The toxin MazF from Lactobacillaceae poses a mixed chemical problem at this site. A tryptophan and several other hydrophobic residues lie among strands and loops rich in lysine and arginine, so an antibody must cover nonpolar surface while accommodating the charges around it. Every structure and binding outcome described here is computed, not measured.

The target sequence: MVEKTLIIEQGKIYWIDAEPHAGREEGGHSPRSGNIRRPVLVISNNRYNVGGMALVFPITSIKKMSRYLLPLKLKKPLQIILTQILGYDMVARRAKPSGFSVTSEQLDYLKQIVVHSV

The starting antibody Fv, numbered sequentially along each chain: VH: EVQLVESGGGLVKPGGSLRLSCAASGFTFSDYAMHWVRQTPEKRLEWVATIGLESSDTYFPDSVKGRFTISRDNAKNSLYLQMNSLRAEDTAVYYCARNYTGAFIGLSVILDVWGQGTTVTVSS VL: DIVMTQTPLSLSVTPGQPASISCKSSQRLIFDDEDNFLNWYLQKPGQSPQLLIYYASERFSGVPDRFSGSGSGTDFTLKISRVEAEDVGVYYCMQGLEVPLTFGGGTKVEIK

Co-folded model of the target and the binder:
């Protein structure tokens, strides 16, 4: 991020500092030596994100019954944790883009999951 | 045979513009994220731009953000880099590179195929 | 930004002898306690870079088995068990974890 402007875009995947966490949130276990970086998918729209807060889904390479983002090749499918939508301060968590995003079709599906969960 | 061929390099004055092209062949271009990487006269490698499978999925380092635009035309198997407001420090050999999608679905950028490069010189 | 530091800057190696190149990152490159997002590239004289190793230790297709990568977290090593004439060039590490994607400064390998 240049200067002070972090631009958080809907549908993009970011690496963030995962701590602190509570309970069953995805994050670092007991990190022995430093911050854990974890990927999250931004589901909140760009207008919401302007202030640096974003609603996100955590992403993990483990677990059985999740959605995958980009199933081009399968050795460790990535899975969105649909039960853990979280509101994060992306600036405070030092968000950096991964260089990857979900497709428009995947994003529309995820938005519907959010709508039907509230 | 998988190939990437860059073109469009040349000499340009500071503040000028240049458009680079990368022609892809031997693979299904639309299935791959694509990158531009440049090599400075000091032989440092610098990442310049990434475009995902969809044209709106783009990423840039702060050094070129706002000045460079990356685009793709999947029907023509072509990747582009539009460079505006060029500066002397943009002088480099520019490579296009393909993102590896081998046996892994991952969030790691891995550059498995590189073109031969096109030279951009920004000088008065 | 993740800083990638390579050592040494250059190596002069007798043919048939081993070579070892170090790459250190300013942040951990490991995802999910498994995959390290660290790549190695070789640029031979007059050529573009080519991928040698990905995920710190996986040899890319066609790369001879005398090349091996190791390391985890922030400390990574590329080893050439027996250097050959065609191994001459500049070796670069790269982190593929997060934007901006960053390269090490390079290690020039020469035959003496």
């Amino acid at each position: 991020m240049v200067e002070k402007t972090l631009i958080i875009e809907q549908g993009k995947i970011y690496w963030i500092d995962a701590e602190p966490h509570a309970g069953r949130e995805e994050g670092g276990h007991s990190p022995r030596s430093g911050n854990i970086r974890r990927p999250v998918l931004v589901i909140s729209n760009n207008r919401y994100n302007v202030g640096g807060m974003a609603l996100v889904f955590p992403i993990t390479s483990i677990k059985k019954m999740s959605r995958y983002l980009l199933p081009l090749k399968l050795k460790k499918p990535l899975q969105i944790i649909l039960t853990q939508i979280l509101g994060y301060d992306m600036v405070a968590r030092r968000a950096k883009p991964s260089g990857f995003s979900v497709t428009s079709e995947q994003l529309d599906y995820l938005k519907q999951i959010v709508v039907h969960s509230v | 045979e998988v190939q990437l061929v860059e073109s469009g390099g040349g000499l340009v004055k500071p503040g000028g513009s240049l458009r680079l092209s990368c022609a892809a062949s031997g693979f299904t271009f639309s299935d791959y994220a694509m990158h531009w990487v440049r090599q400075t006269p000091e032989k440092r490698l610098e990442w310049v731009a990434t475009i995902g499978l969809e044209s709106s999925d783009t990423y840039f380092p702060d050094s070129v953000k706002g000045r460079f635009t990356i685009s793709r035309d999947n029907a023509k198997n072509s990747l582009y880099l539009q460079m505006n407001s060029l500066r002397a420090e943009d002088t480099a050999v520019y490579y296009c590179a393909r993102n590896y999608t081998g046996a892994f679905i991952g969030l790691s950028v891995i550059l498995d195929v590189w073109g031969q490069g096109t030279t951009v010189t920004v000088s008065s | 930004d993740i800083v990638m530091t390579q050592t040494p800057l250059s190596l002069s190696v007798t043919p048939g002898q081993p070579a070892s190149i170090s790459c250190k990152s300013s942040q951990r490159l490991i995802f999910d306690d498994e995959d390290n997002f660290l790549n190695w590239y070789l640029q031979k004289p007059g050529q573009s870079p080519q991928l040698l190793i990905y995920y710190a230790s996986e040899r890319f297709s066609g790369v001879p088995d005398r090349f091996s990568g190791s390391g985890s977290g922030t400390d990574f090593t590329l080893k050439i068990s027996r250097v050959e004439a065609e191994d001459v060039g500049v070796y670069y590490c790269m982190q593929g974890l997060e934007v901006p994607l960053t390269f090490g400064g390079g290690t020039k390998v020469e035959i003496k």

This Fv is the initial baseline, the best design so far. The first step swaps heavy glutamate 54 to aspartate in CDR-H2, where the glutamate rests against target Thr103 and hydrogen-bonds to target Ser104. Predicted affinity worsens, and the baseline stands. The variant has no reliable pose, but a shorter side chain plausibly struggles to reach the serine.

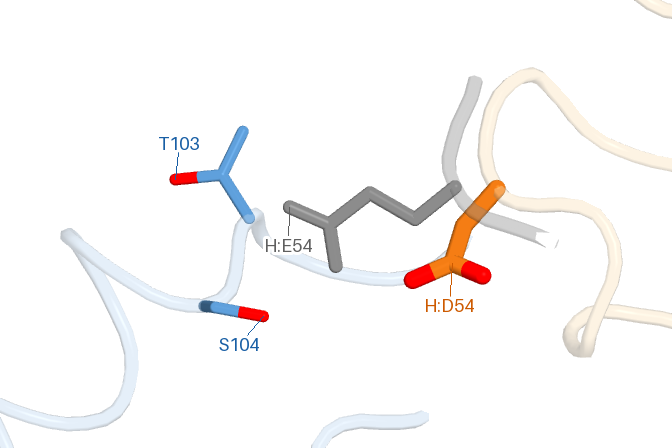
Heavy glutamate 54 to aspartate beside target Thr103 and Ser104, with the old side chain gray, the new one orange and target residues blue. In every panel, a dashed line is a polar contact in that particular model; some don't hold up in repeat predictions, and the text doesn't count them.

Next, heavy isoleucine 105 goes to leucine in CDR-H3, where it grazes target Leu74 and Lys76. The computed call is that binding is flat, so isoleucine stays. Leucine brushes the same residues and target Lys75, suggesting that neither isomer contributes much packing.

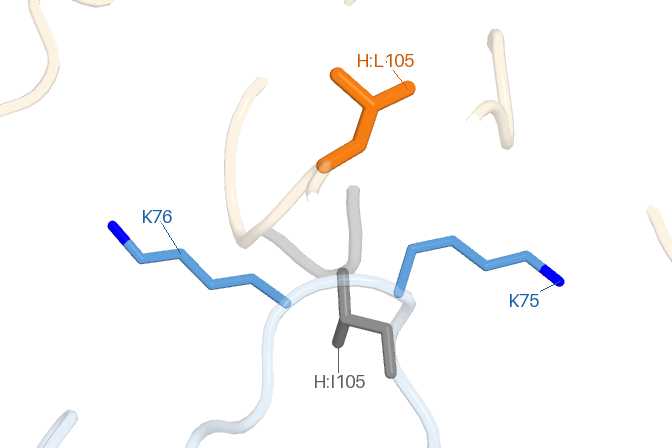
Heavy isoleucine 105 to leucine near target Lys75 and Lys76, with the old binder overlaid on the new pose.

In CDR-L3, light leucine 97 is swapped to tyrosine. The leucine lies against target Trp15 and hydrogen-bonds to it through its own backbone. Modelled engagement is reduced, and the swap is dropped. No dependable pose emerges; the ring's bulk or its polar hydroxyl may be hard to accommodate.

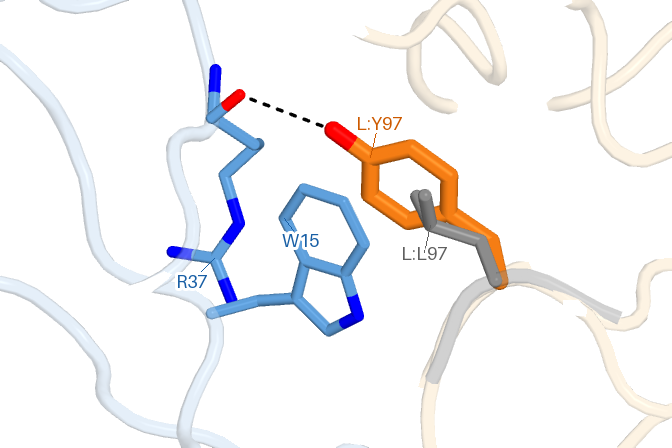
Light leucine 97 to tyrosine beside target Trp15 and Arg37.

The following step takes heavy threonine 50 to valine, at a CDR-H2 position just touching target Gly99. Expected affinity worsens, so threonine remains. The pose is uncertain, and so faint a contact does not explain the loss. Since the two residues are similar in shape, the hydroxyl may help organize the antibody itself.

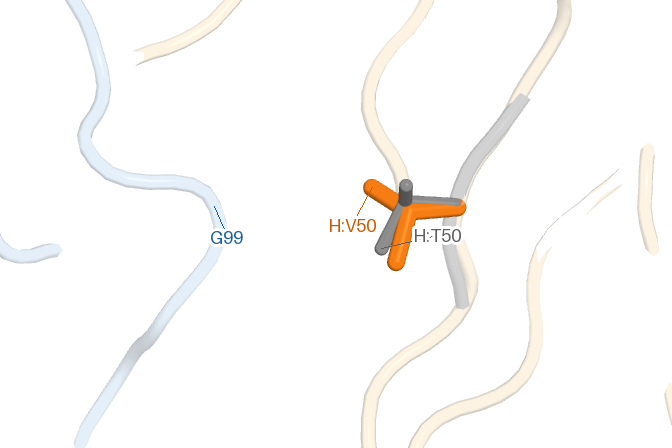
Heavy threonine 50 to valine near target Gly99, with the variant overlaid on the earlier pose.

Heavy glycine 102 to tyrosine is then paired with light aspartate 35 to glutamate. The CDR-H3 glycine has no lasting target contact, while the CDR-L1 aspartate forms a salt bridge with target Lys76. Predicted binding is down, and neither swap is kept. With no trustworthy pose, either a crowded heavy loop or a displaced carboxylate could be responsible.

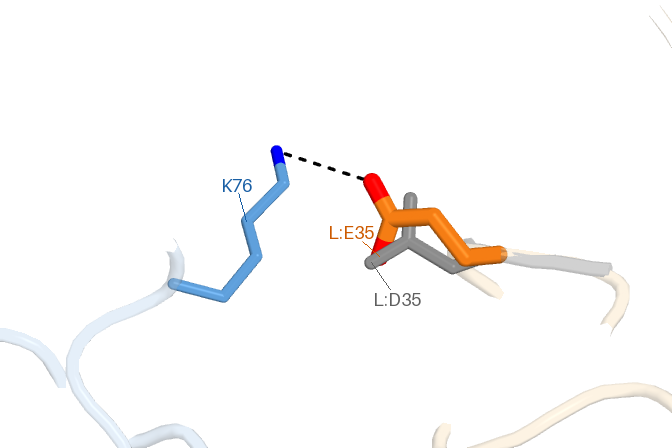
Light aspartate 35 to glutamate beside target Lys76.

Light valine 99 goes to leucine in CDR-L3. The valine sits against target Pro97, and their backbones share a hydrogen bond. Modelled engagement improves, making this variant the baseline. Leucine retains those interactions and extends onto target Ser98 and Gly99, so its longer reach probably covers the loop more fully.

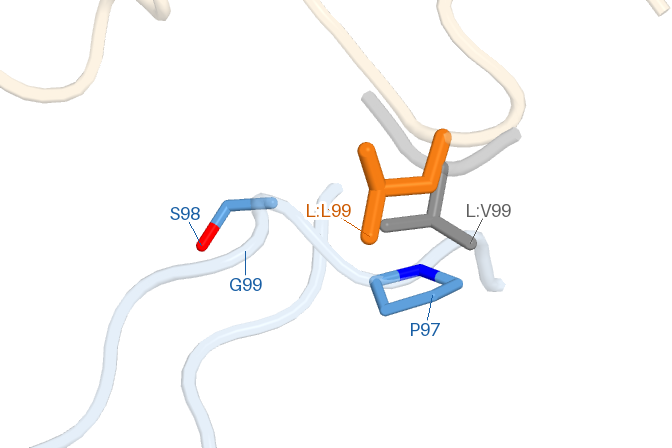
Light valine 99 to leucine beside target Pro97, Ser98 and Gly99.

In CDR-L1, light aspartate 32 is swapped to threonine. The aspartate hydrogen-bonds to target Ser61 in this baseline. Predicted affinity worsens sharply, and aspartate stays. The variant cannot be placed with confidence, but a neutral, branched side chain may substitute poorly for a carboxylate on this basic surface.

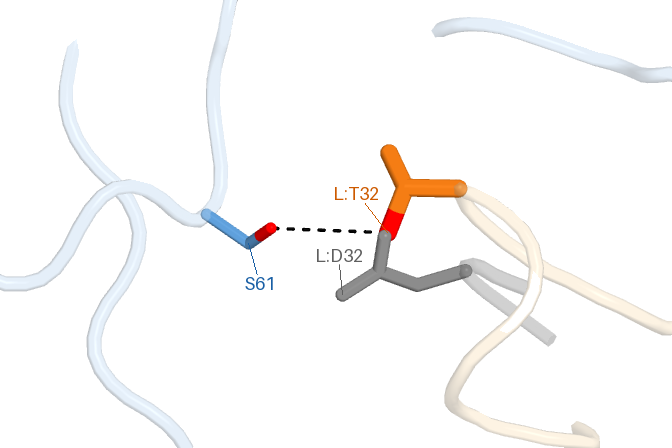
Light aspartate 32 to threonine beside target Ser61.

Another step combines heavy threonine 50 to valine with light phenylalanine 31 to isoleucine. The threonine skims target Gly99, while the CDR-L1 ring covers target Trp15, Pro39 and Leu78. The computed call is that binding is far down, and both swaps are discarded. No reliable pose results. Losing the ring plausibly adds to the penalty seen earlier for the valine, though the isoleucine is not tested alone.

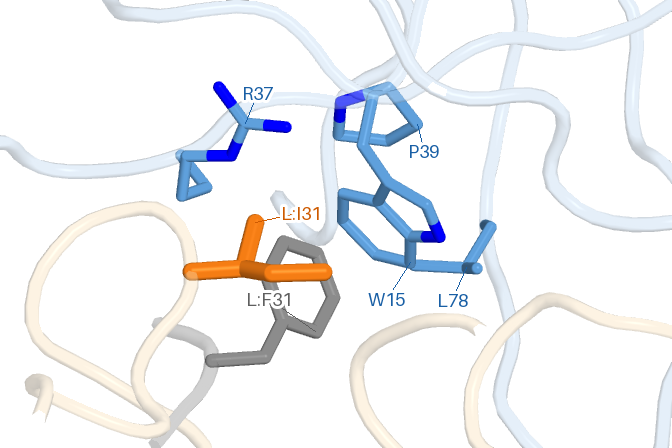
Light phenylalanine 31 to isoleucine among target Trp15, Arg37, Pro39 and Leu78.

Heavy glycine 106 goes to serine in CDR-H3, where it lightly touches target Leu74, Lys76 and Leu78. Predicted engagement is comparable to the baseline, which is retained. Serine instead grazes target Phe100, apparently trading one marginal interaction for another.

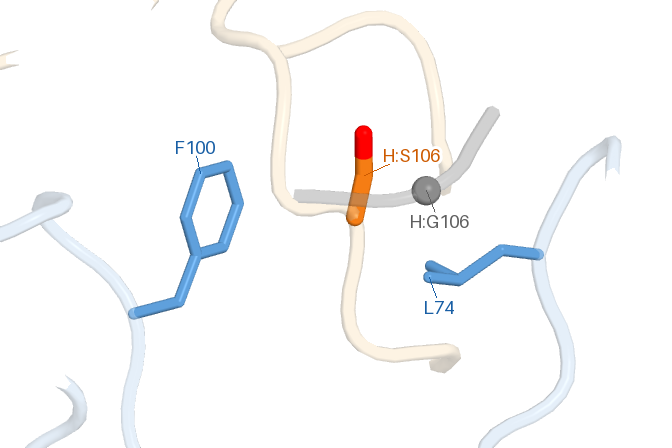
Heavy glycine 106 to serine near target Leu74 and Phe100, with the old binder overlaid on the new pose.

Next come heavy tyrosine 59 to leucine and light leucine 97 to isoleucine. The CDR-H2 tyrosine lies across target Lys12, Pro97 and Gly99 and hydrogen-bonds to the backbone of target Phe100; light Leu97 holds target Trp15. Expected affinity worsens greatly, leaving the baseline unchanged. The pose is unresolved. Loss of the tyrosine's ring and hydroxyl, or altered branching beside the tryptophan, could each contribute.

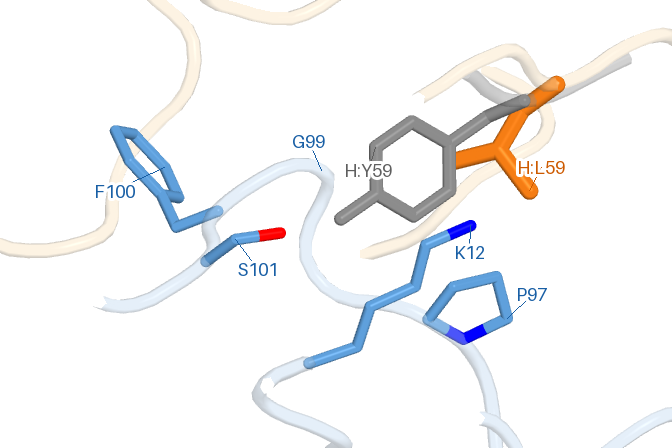
Heavy tyrosine 59 to leucine among target Lys12, Pro97, Gly99, Phe100 and Ser101.

Heavy isoleucine 105 to serine is coupled with light leucine 97 to phenylalanine. In this baseline the isoleucine shares a backbone hydrogen bond with target Lys76, and the leucine still engages target Trp15. Predicted binding is up, and both swaps enter the baseline. The serine makes no persistent contact, whereas phenylalanine keeps the packing and hydrogen bond with target Trp15 and also reaches target Arg37. That broader contact may explain the gain, although neither swap is isolated. It also hints that tyrosine's difficulty here lies in its hydroxyl rather than its size.

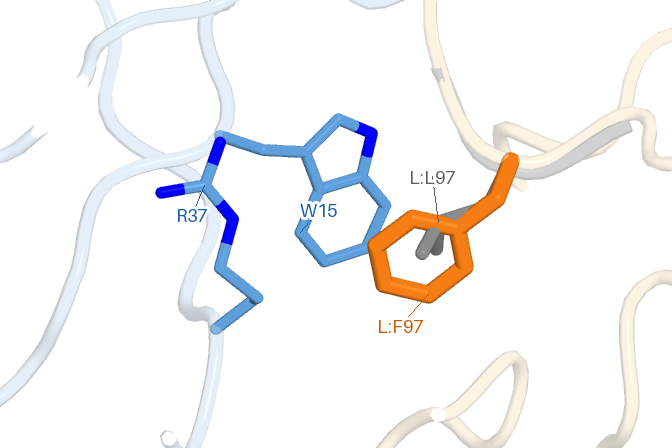
Light leucine 97 to phenylalanine beside target Trp15 and Arg37.

Within CDR-L1, light arginine 28 goes to asparagine and light phenylalanine 31 to glycine. The arginine brushes target Ser33, Gly34 and Asn35; the ring covers target Trp15, Pro39 and Leu78. Modelled engagement is reduced, and the pair is set aside. Asparagine finds no steady partner, and glycine scarcely meets the tryptophan. Light Asp33 gains a salt bridge to target Lys76, while light Asp32 loses its bond to target Ser61. Lost ring packing is a likely cause, but either swap could disturb the loop.

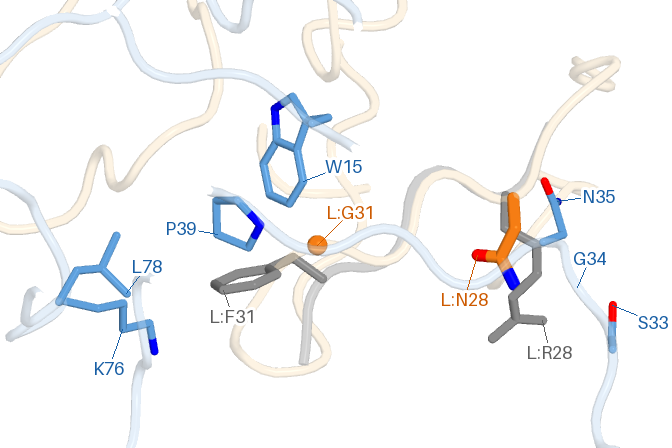
Light arginine 28 to asparagine and phenylalanine 31 to glycine near target Trp15, Asn35, Pro39, Lys76 and Leu78.

Heavy phenylalanine 104 is swapped to lysine in CDR-H3, where the ring only grazes target Lys75. Predicted affinity improves greatly, and the variant becomes the baseline. The lysine merely skims target Lys76, which hardly explains the gain. However, neighboring heavy Ser105 now hydrogen-bonds to the backbones of target Lys75 and Lys76. Replacing a little-used hydrophobic ring with a flexible, charged side chain may let the loop settle against the target.

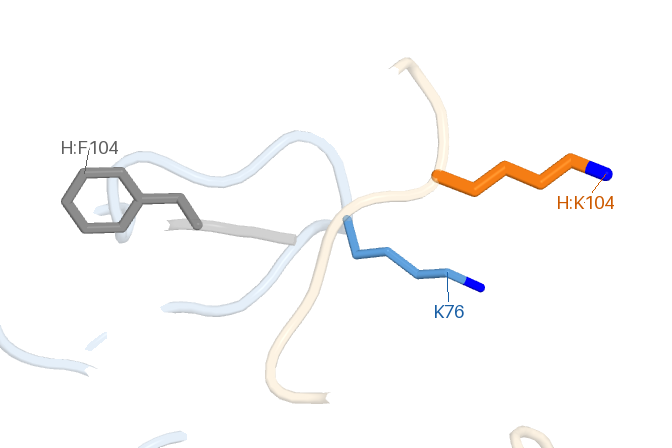
Heavy phenylalanine 104 to lysine near target Lys76, with the old binder overlaid on the new pose.

In the same loop, heavy alanine 103, in glancing contact with target Lys75, goes to glutamine. The computed call is that binding is flat, so alanine stays. Glutamine touches that lysine just as lightly, and its extra length probably goes unused.

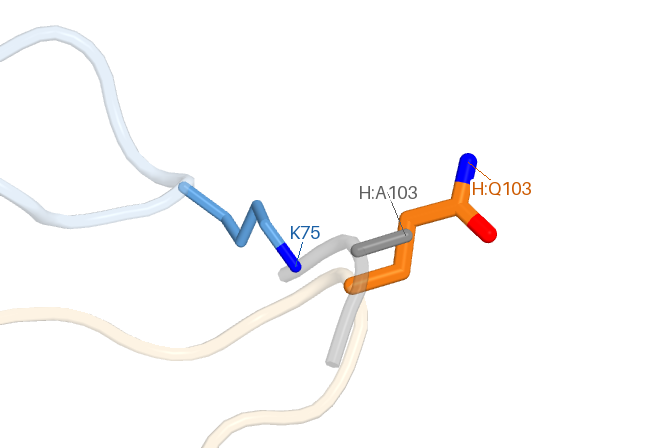
Heavy alanine 103 to glutamine beside target Lys75.

The best design overall carries heavy Lys104 and Ser105 with light Phe97 and Leu99. It is predicted to bind far better than the starting Fv, through a confidently modelled interface.

Its sequence: VH: EVQLVESGGGLVKPGGSLRLSCAASGFTFSDYAMHWVRQTPEKRLEWVATIGLESSDTYFPDSVKGRFTISRDNAKNSLYLQMNSLRAEDTAVYYCARNYTGAKSGLSVILDVWGQGTTVTVSS VL: DIVMTQTPLSLSVTPGQPASISCKSSQRLIFDDEDNFLNWYLQKPGQSPQLLIYYASERFSGVPDRFSGSGSGTDFTLKISRVEAEDVGVYYCMQGFELPLTFGGGTKVEIK

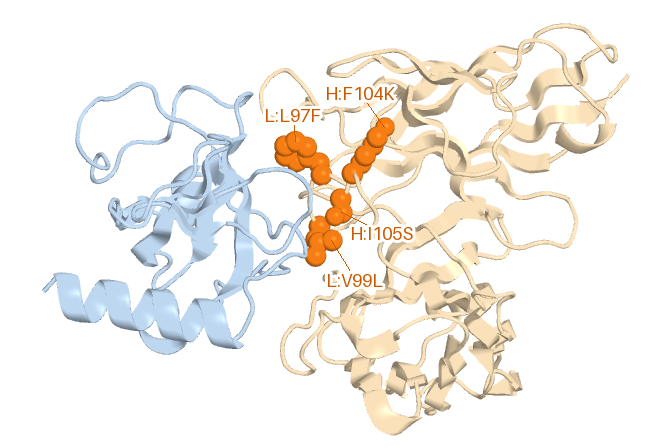
The whole final complex, with the target pale blue, the binder pale orange and side chains that differ from the start as orange spheres.

The predictions favor broad hydrophobic cover around target Trp15, supplied by aromatic light Phe31, Phe37 and Phe97 together with heavy Leu107. Heavy Leu107 and Val109 also meet target Phe100, while light Leu99 and heavy Tyr59 cover the loop around target Pro97. Around this core, they favor keeping carboxylates of suitable reach: heavy Glu54 for target Ser104, light Asp32 for target Ser61 and, less certainly, light Asp35 for target Lys76. At heavy positions 104 and 105, they prefer polar residues in a loop that hydrogen-bonds to the target's backbone, whereas the larger residues tried at heavy 103 and 106 add little. They disfavor shortening heavy Glu54, putting threonine at light 32, valine at heavy 50 or tyrosine at light 97 and, on the evidence of paired swaps only, removing the rings of light Phe31 or heavy Tyr59.